The target is an ArnR1-like winged helix-turn-helix domain-containing protein from a Thermoprotei archaeon.

Target sequence: MFMGNKVEESYKRFERYRALTYRFFRAYGALNILMLLELLGPASLLSEVARYTKGGAGLRLLEELGLVKRFKADRTEVVMLTDKGSRVARLLIQACDVILEGDRDG

Starting binder, an 89-residue minibinder and the first parent: MNVEELSDDEFEEFAYKQSEILRKALKSIKYKEKEHRKRAKGFIKVLKNMQRRRKPGEAENLYEFILAVVEWALRNGYDLPEELQELLQ

Co-folded model of the target and the binder:
Amino acid sequence: MFMGNKVEESYKRFERYRALTYRFFRAYGALNILMLLELLGPASLLSEVARYTKGGAGLRLLEELGLVKRFKADRTEVVMLTDKGSRVARLLIQACDVILEGDRDG
Amino acid sequence: MNVEELSDDEFEEFAYKQSEILRKALKSIKYKEKEHRKRAKGFIKVLKNMQRRRKPGEAENLYEFILAVVEWALRNGYDLPEELQELLQ
Repeated sequence: MFMGNKVEESYKRFERYRALTYRFFRAYGALNILMLLELLGPASLLSEVARYTKGGAGLRLLEELGLVKRFKADRTEVVMLTDKGSRVARLLIQACDVILEGDRDG
Repeated sequence: MNVEELSDDEFEEFAYKQSEILRKALKSIKYKEKEHRKRAKGFIKVLKNMQRRRKPGEAENLYEFILAVVEWALRNGYDLPEELQELLQ
């Protein structure tokens, strides 16, 4: 019974994350753009990342989730990580680094 | 940092002053890499365009952009006026 309650709470918590997995972690363009913005520095011109936007849907999703902000300066568009966006990007990069850890060292 | 205590007019004047300081600093840097110089040219263009137009309501975007560019420059080992470095505290 006590073990069952903790297991049930774990599955309930996972279901919230599973919704995010479907919406965010399947959005290959969004993940790539987010990590690239962190690697280039937290602000970029749209032209610097345009080849990775995949038609703009990824950037729109990142904006909806509060991970980036966008604004225009004349004909130039700027894309910036929010504080939350930078934190998520760093975690994604760390996960990627762990996955790749053995490829060159070992 | 007392930016949150500034009136809207005070914040706008502060942001545009920092923008001018940053633009001059970026122009004076001897860049270590071609890609850093290219990026800096783009950042300078954004700062110049925003400073020239001074559209109402753009001061917050300008300020956040300044913070991001300062962070980028410091990450890459470039020296900036202390006033700009203190913005990240």

The structures described here are models, and the verdicts on binding come from predicted interface scores, not from measured affinities.

The first variant carries the mutation E64Y. In the parent, E64 sits on the binder's helix 3, where it forms a salt bridge with the target's K69 and packs against K69 and M80. Tyrosine gives up the negative charge for a large aromatic ring. By the score, the variant and its parent are about equal, so the parent stays. Y64 makes only slight contact with the target's M80, and the salt bridge to K69 is gone, while the binder's E71 gains one with the target's R90. That new charge pair may offset the lost one.

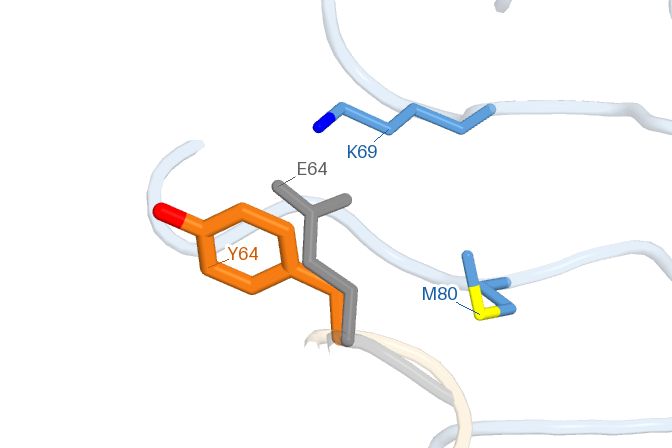
E64Y in close-up, with the old side chain in gray, the new one in orange, and the target's K69 and M80 in blue. Throughout, dashed lines are the polar contacts of just the one model drawn; the description keeps to bonds found in a majority of the models.

G42L comes next, on helix 2. G42 has no side chain to offer and only grazes the target's L45, so leucine adds bulk and greasy surface at a spot close to the target. The variant is predicted to bind worse than the parent, which is kept. L42 does pack against the target's L45, but three neighbors lose contacts: V46 with A73, E64 with M80, and A68 with A43. The likely reason is size, with the added side chain gaining one contact while disturbing the fit around it.

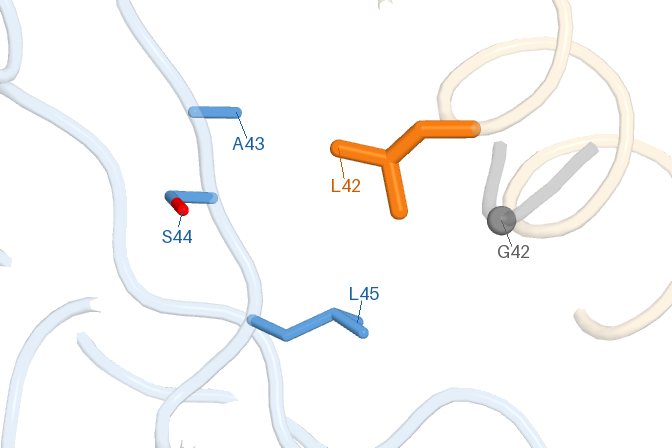
G42L in close-up, with the target's A43, S44 and L45.

The following variant pairs two helix 3 mutations, F65Y and R75E. F65 lies against a mostly nonpolar patch of the target, touching A43, F71, V78 and M80. R75 hydrogen-bonds to the backbone of the target's E38. The first mutation adds a hydroxyl group to the ring, and the second reverses a charge. The calculation disfavors the pair, and the parent remains. Y65 keeps all four of F65's contacts, whereas E75 has no steady contact with the target. E64 also loses its packing on M80, and E71 its packing on P42. A polar group in a greasy patch and a lost hydrogen bond are both plausible causes, and this variant cannot separate them.

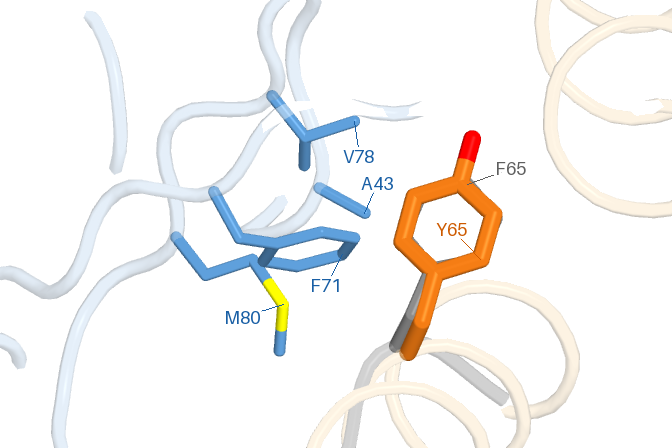
F65Y in close-up, with the target's A43, F71, V78 and M80.

M50F tests another nonpolar position, on helix 2. M50 packs against the target's F71 and A73, and phenylalanine swaps a flexible side chain for a rigid aromatic one. The model gives no clear preference between variant and parent, and the parent is retained. F50 still packs against F71 and A73. Elsewhere, N61 gains a hydrogen bond to the target's K69, while V46 loses its packing on A73 and E64 its packing on M80. Both side chains are large and nonpolar, which may be why either serves here.

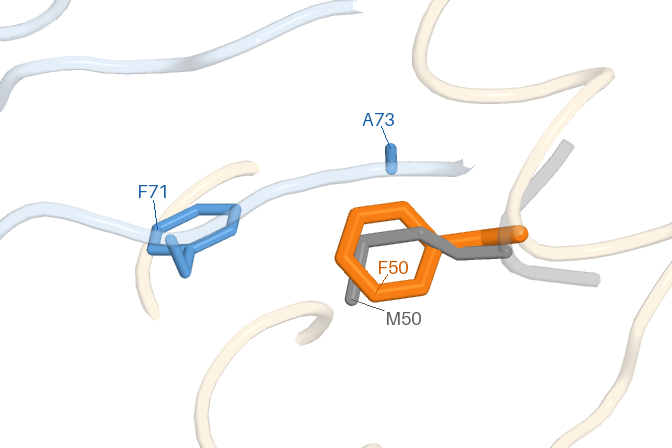
M50F in close-up, with the target's F71 and A73.

V46D also falls on helix 2. V46 packs against the target's A73 and V78, two small nonpolar side chains, and aspartate would put a negative charge in its place. The variant is far less likely to bind, by the model, and the parent stands. The prediction no longer settles on a reliable arrangement of the two proteins, so no contacts can be read for D46. The probable reason is that a charged group is poorly suited to a nonpolar surface.

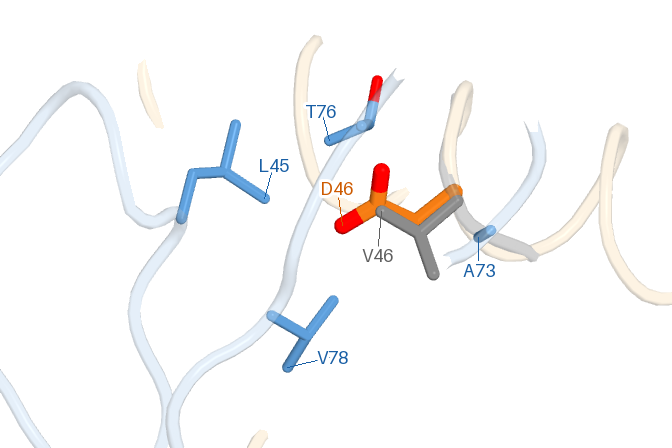
V46D in close-up, laid onto the earlier design's pose, with the target's L45, A73, T76 and V78.

Q51E and L87E are made together, the first on helix 2 and the second on helix 4. Neither Q51 nor L87 has a steady contact with the target, and both mutations introduce a negative charge. The score barely distinguishes the variant from the parent, which is left as it was. E51 and E87 have no steady contacts either. With nothing of the target within reach, a change of charge probably has little to act on.

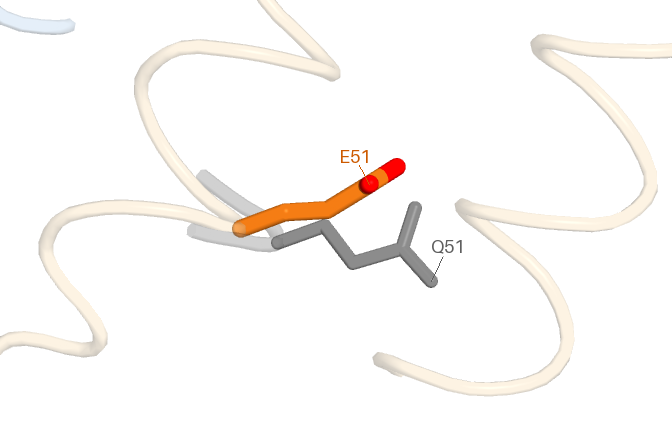
Q51E in close-up, where no target residue is close enough to be drawn.

With E71W, a charged residue on helix 3 becomes the largest aromatic one. E71 packs against the target's P42, in a loop. The predicted binding is essentially unchanged, and the parent is not replaced. W71 also packs against P42. Nearby, the binder's R75 shifts its hydrogen bonding from the backbone of the target's E38 to the backbones of L39 and L40. Since contact with the proline survives the exchange, the charge at 71 is probably not essential.

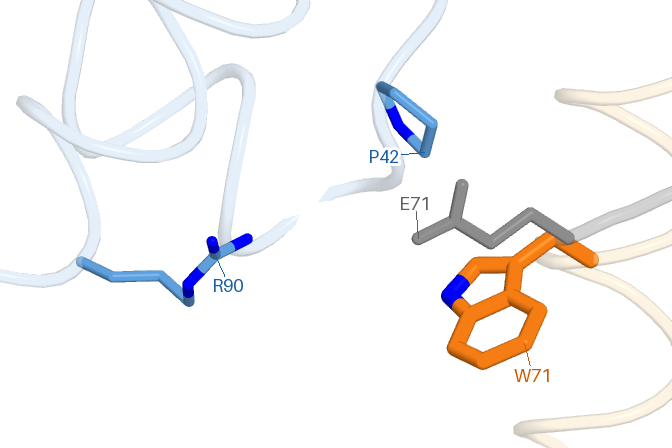
E71W in close-up, with the target's P42 and R90.

E64L and R75K arrive together on helix 3. E64 has its salt bridge to the target's K69 and its packing on K69 and M80, and R75 its hydrogen bond to the backbone of E38. Leucine removes one charge, while lysine keeps the other on a different side chain. This variant is about as likely to bind as the parent, by the model, and the parent is kept. L64 packs on M80 alone, K75 has no steady contact with the target, and N61 gains a hydrogen bond to K69. That new bond may make up for part of what is lost, though the contacts do not settle the matter.

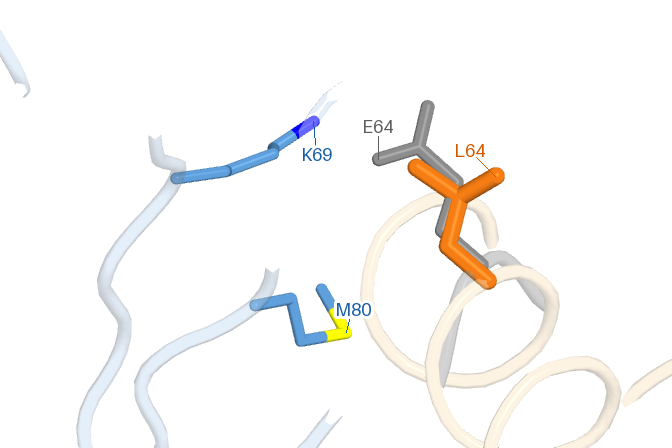
E64L in close-up, with the target's K69 and M80.

A68L enlarges a small residue on helix 3. A68 packs against the target's P42 and A43, and leucine offers more nonpolar surface in the same place. The variant is inferior to the parent by the score, so the parent is unchanged. L68 packs on M80 in place of P42 and A43. F43 gains contacts with the target's A43 and V78, but R39 exchanges its hydrogen bond to S44 for packing, V46 loses A73, and N49 loses D74. Leucine is probably too bulky here, and the interface seems to shift to make room for it.

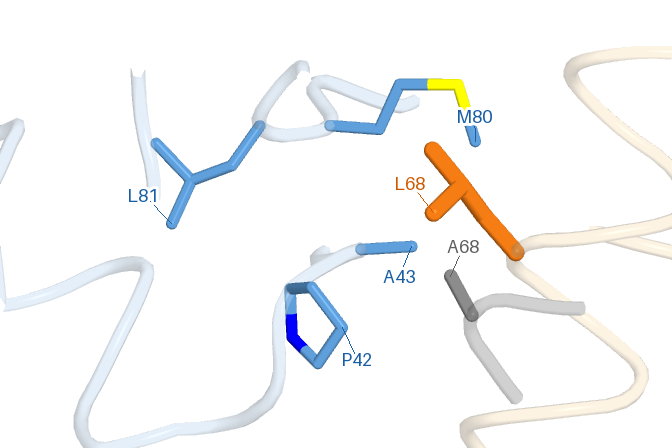
A68L in close-up, with the target's P42, A43, M80 and L81.

E58M and A68V are tried as a pair, both on helix 3. E58 only grazes the target's F71, and A68 packs on P42 and A43. Methionine replaces a charge with a nonpolar side chain, and valine is a smaller enlargement than leucine. The pair is predicted to impair binding, and the parent holds its place. M58 now packs on F71, and V68 keeps both of A68's contacts, but E64 loses M80 and E71 loses P42. Extra bulk at 68 is again a possible cause, although the two mutations cannot be told apart here.

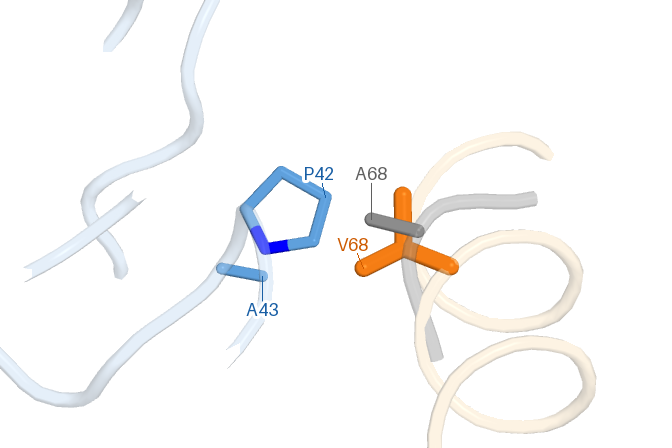
A68V in close-up, with the target's P42 and A43.

N49Q lengthens a polar side chain on helix 2 without changing its chemical type. N49 packs against the target's D74, in a loop. The calculation favors this variant, and it becomes the new parent. Q49 packs on both A73 and D74 and hydrogen-bonds to T76, to its side chain and its backbone alike. N61 also gains a hydrogen bond to K69, while V46 loses its packing on A73. The extra length probably lets the same amide group reach partners that asparagine does not.

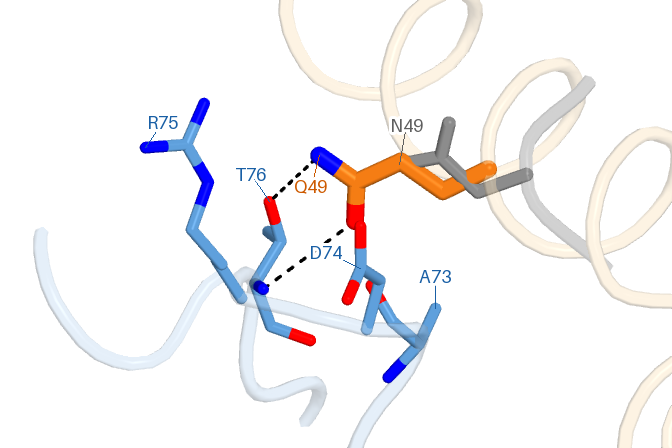
N49Q in close-up, with the target's A73, D74, R75 and T76.

On this new parent, E64L is made alone. E64 still has its salt bridge with the target's K69 and its packing on M80. By the score there is little to choose between the two, and the N49Q parent is retained. L64 packs on both K69 and M80 but can form no salt bridge. Nonpolar contact may compensate for the missing charge pair.

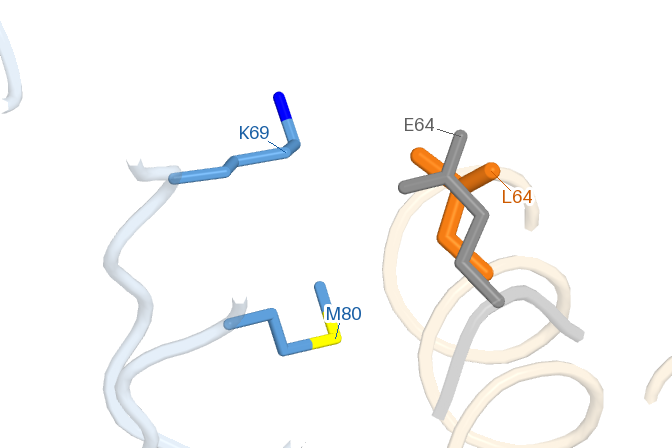
E64L in close-up, with the target's K69 and M80.

E64D keeps the negative charge at the same position and shortens the side chain that carries it. The starting point is the same: a salt bridge with the target's K69 and packing on M80. The variant is rated level with the parent, which is not replaced. D64 preserves both contacts, so the close match in predicted binding is unsurprising.

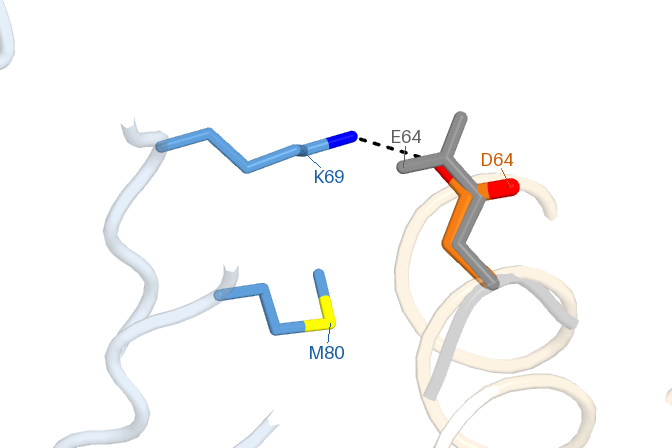
E64D in close-up, with the target's K69 and M80.

K45R exchanges one positive charge for another on helix 2. K45 only grazes the target's T76. The prediction shows no meaningful change, and the parent remains. R45 lightly touches L45 as well as T76, while the binder's R52 loses its salt bridge with D74. The mutation conserves charge at the edge of the contact area, which probably explains why it matters so little.

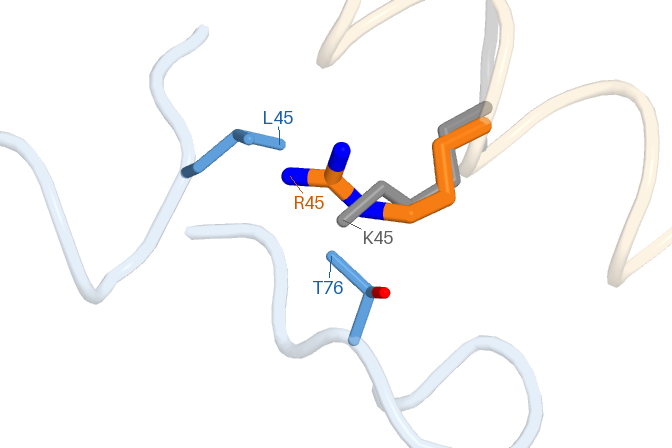
K45R in close-up, with the target's L45 and T76.

F65Y now appears on its own. F65 still packs against the target's A43, F71, V78 and M80, and the mutation adds only a hydroxyl group. The variant is less likely to bind than the parent, by the model, and the parent stays. Y65 makes the same four contacts, but E64 loses M80, A68 loses A43, and E71 loses P42. The added polar group is probably unwelcome in this nonpolar patch.

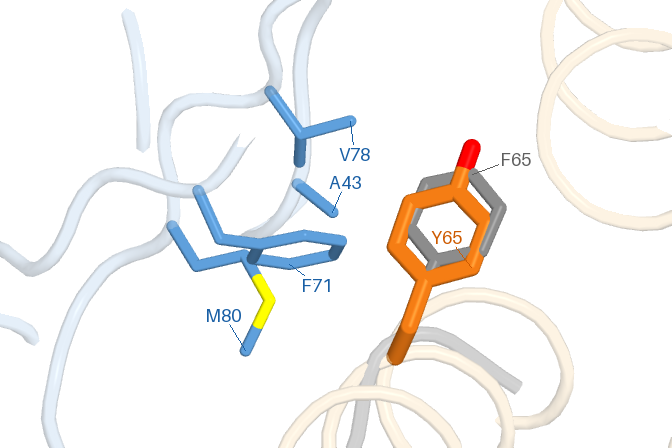
F65Y in close-up, with the target's A43, F71, V78 and M80.

E64D returns, this time together with F65L. E64 has its salt bridge with the target's K69 and its packing on M80, and F65 its four nonpolar contacts. Leucine is smaller than phenylalanine and not aromatic, but just as free of polar groups. The double variant is superior to the parent by the score and takes its place. D64 keeps its predecessor's contacts, while L65 packs on F71 and M80 only. K38 gains packing on L45, and R39 packs on S44 and L45 but loses its hydrogen bond to S44. V46 loses T76, and Q49 loses D74. Because E64D alone made no clear difference on this same parent, the gain appears to depend on F65L, though the two may act jointly. A smaller nonpolar side chain may simply fit better, since the contact list itself does not grow at 65.

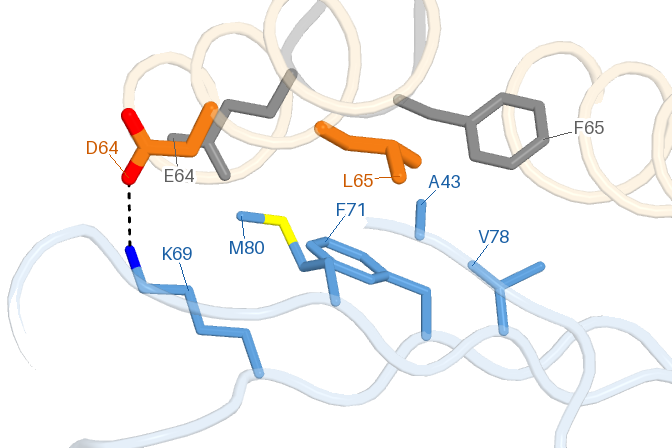
F65L and E64D in close-up, with the target's A43, K69, F71, V78 and M80.

R39N replaces a long, positively charged side chain on helix 2 with a short, neutral one. R39 is richly connected: it hydrogen-bonds to the backbones of the target's L40 and A43, packs on S44 and L45, and forms a salt bridge with E48. The variant is predicted to bind better than the parent and becomes the parent in turn. N39 hydrogen-bonds to S44 and to the backbone of L45, while K38 loses its packing on L45. The contacts do not explain the gain, since more are lost than made. At most, they suggest that a compact polar side chain suits this site.

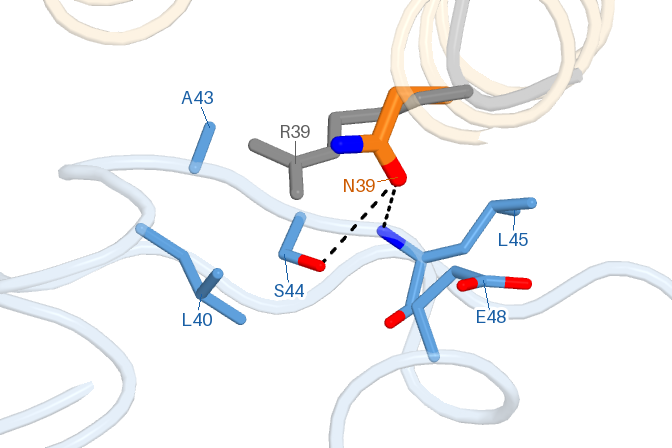
R39N in close-up, with the target's L40, A43, S44, L45 and E48.

A68L is made again, now on the parent carrying R39N, N49Q, E64D and F65L. In this context A68 packs on the target's M80, and leucine again offers a larger nonpolar surface. The calculation strongly disfavors the variant, and the parent is kept. L68 packs on both P42 and M80, and the binder's R75 no longer lies close to the like-charged R90 of the target. Neither change accounts for so large a drop. Excess bulk remains the simplest inference, and it agrees with the other enlargements tried at 68.

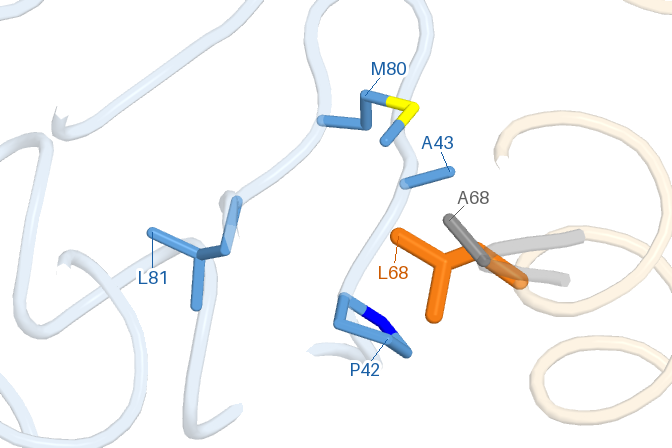
A68L in close-up, with the target's P42, A43, M80 and L81.

The best design overall is therefore the parent with R39N, N49Q, E64D and F65L, which is predicted to bind far better than the starting binder.

Final binder: MNVEELSDDEFEEFAYKQSEILRKALKSIKYKEKEHRKNAKGFIKVLKQMQRRRKPGEAENLYDLILAVVEWALRNGYDLPEELQELLQ

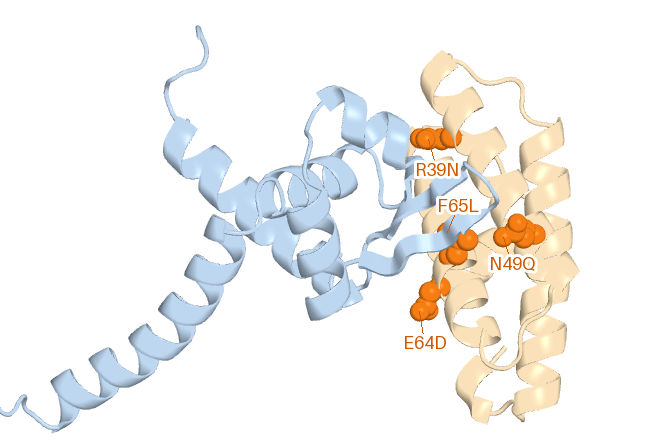
The whole final complex, with the target in pale blue, the binder in pale orange, and the side chains changed by R39N, N49Q, E64D and F65L as orange spheres.

What this target wants, as far as the predictions show, is a nonpolar core with well-placed polar contacts around it. In the final model, the core is made by the binder's F43, V46, M50 and L65, which lie against the target's A43, F71, V78 and M80. Position 46 needs a nonpolar side chain, and a negative charge there is the surest thing to avoid. Position 50 accepts methionine or phenylalanine. Position 65 should also be nonpolar: the predictions favor leucine, tested alongside E64D, over phenylalanine, and they disfavor tyrosine.

Space is as important as greasiness. Position 68 is best left as alanine, since leucine is disfavored on two different parents and valine fares poorly in company with E58M. Glycine at 42 is likewise favored over leucine. A new nonpolar contact is not worth much if it disturbs its neighbors.

Around the core, polar side chains work best when their length suits the site. Glutamine is favored over asparagine at 49, where the final model has it hydrogen-bonding to the backbone of the target's K72 and packing on A73. At 39, short asparagine is favored over arginine, even though arginine makes more contacts. Position 61 keeps its asparagine, which hydrogen-bonds to K69 in the final model, but no alternative was tried there.

Other positions are more forgiving. At 64, aspartate or glutamate can pair with K69, yet leucine scores about as well, so the salt bridge looks helpful at most. At 71, contact with P42 is available to glutamate and tryptophan alike. R75 reaches E38 in the final model, but its replacement by lysine, made together with E64L, brought no clear penalty, and its replacement by glutamate was tested only beside the unfavorable F65Y. Changes at 45, 51 and 87, at the edge of the interface or away from it, are predicted to matter little. The predictions thus favor effort spent on fit within the core and on the length of the polar side chains beside it, rather than on adding bulk or charge for its own sake.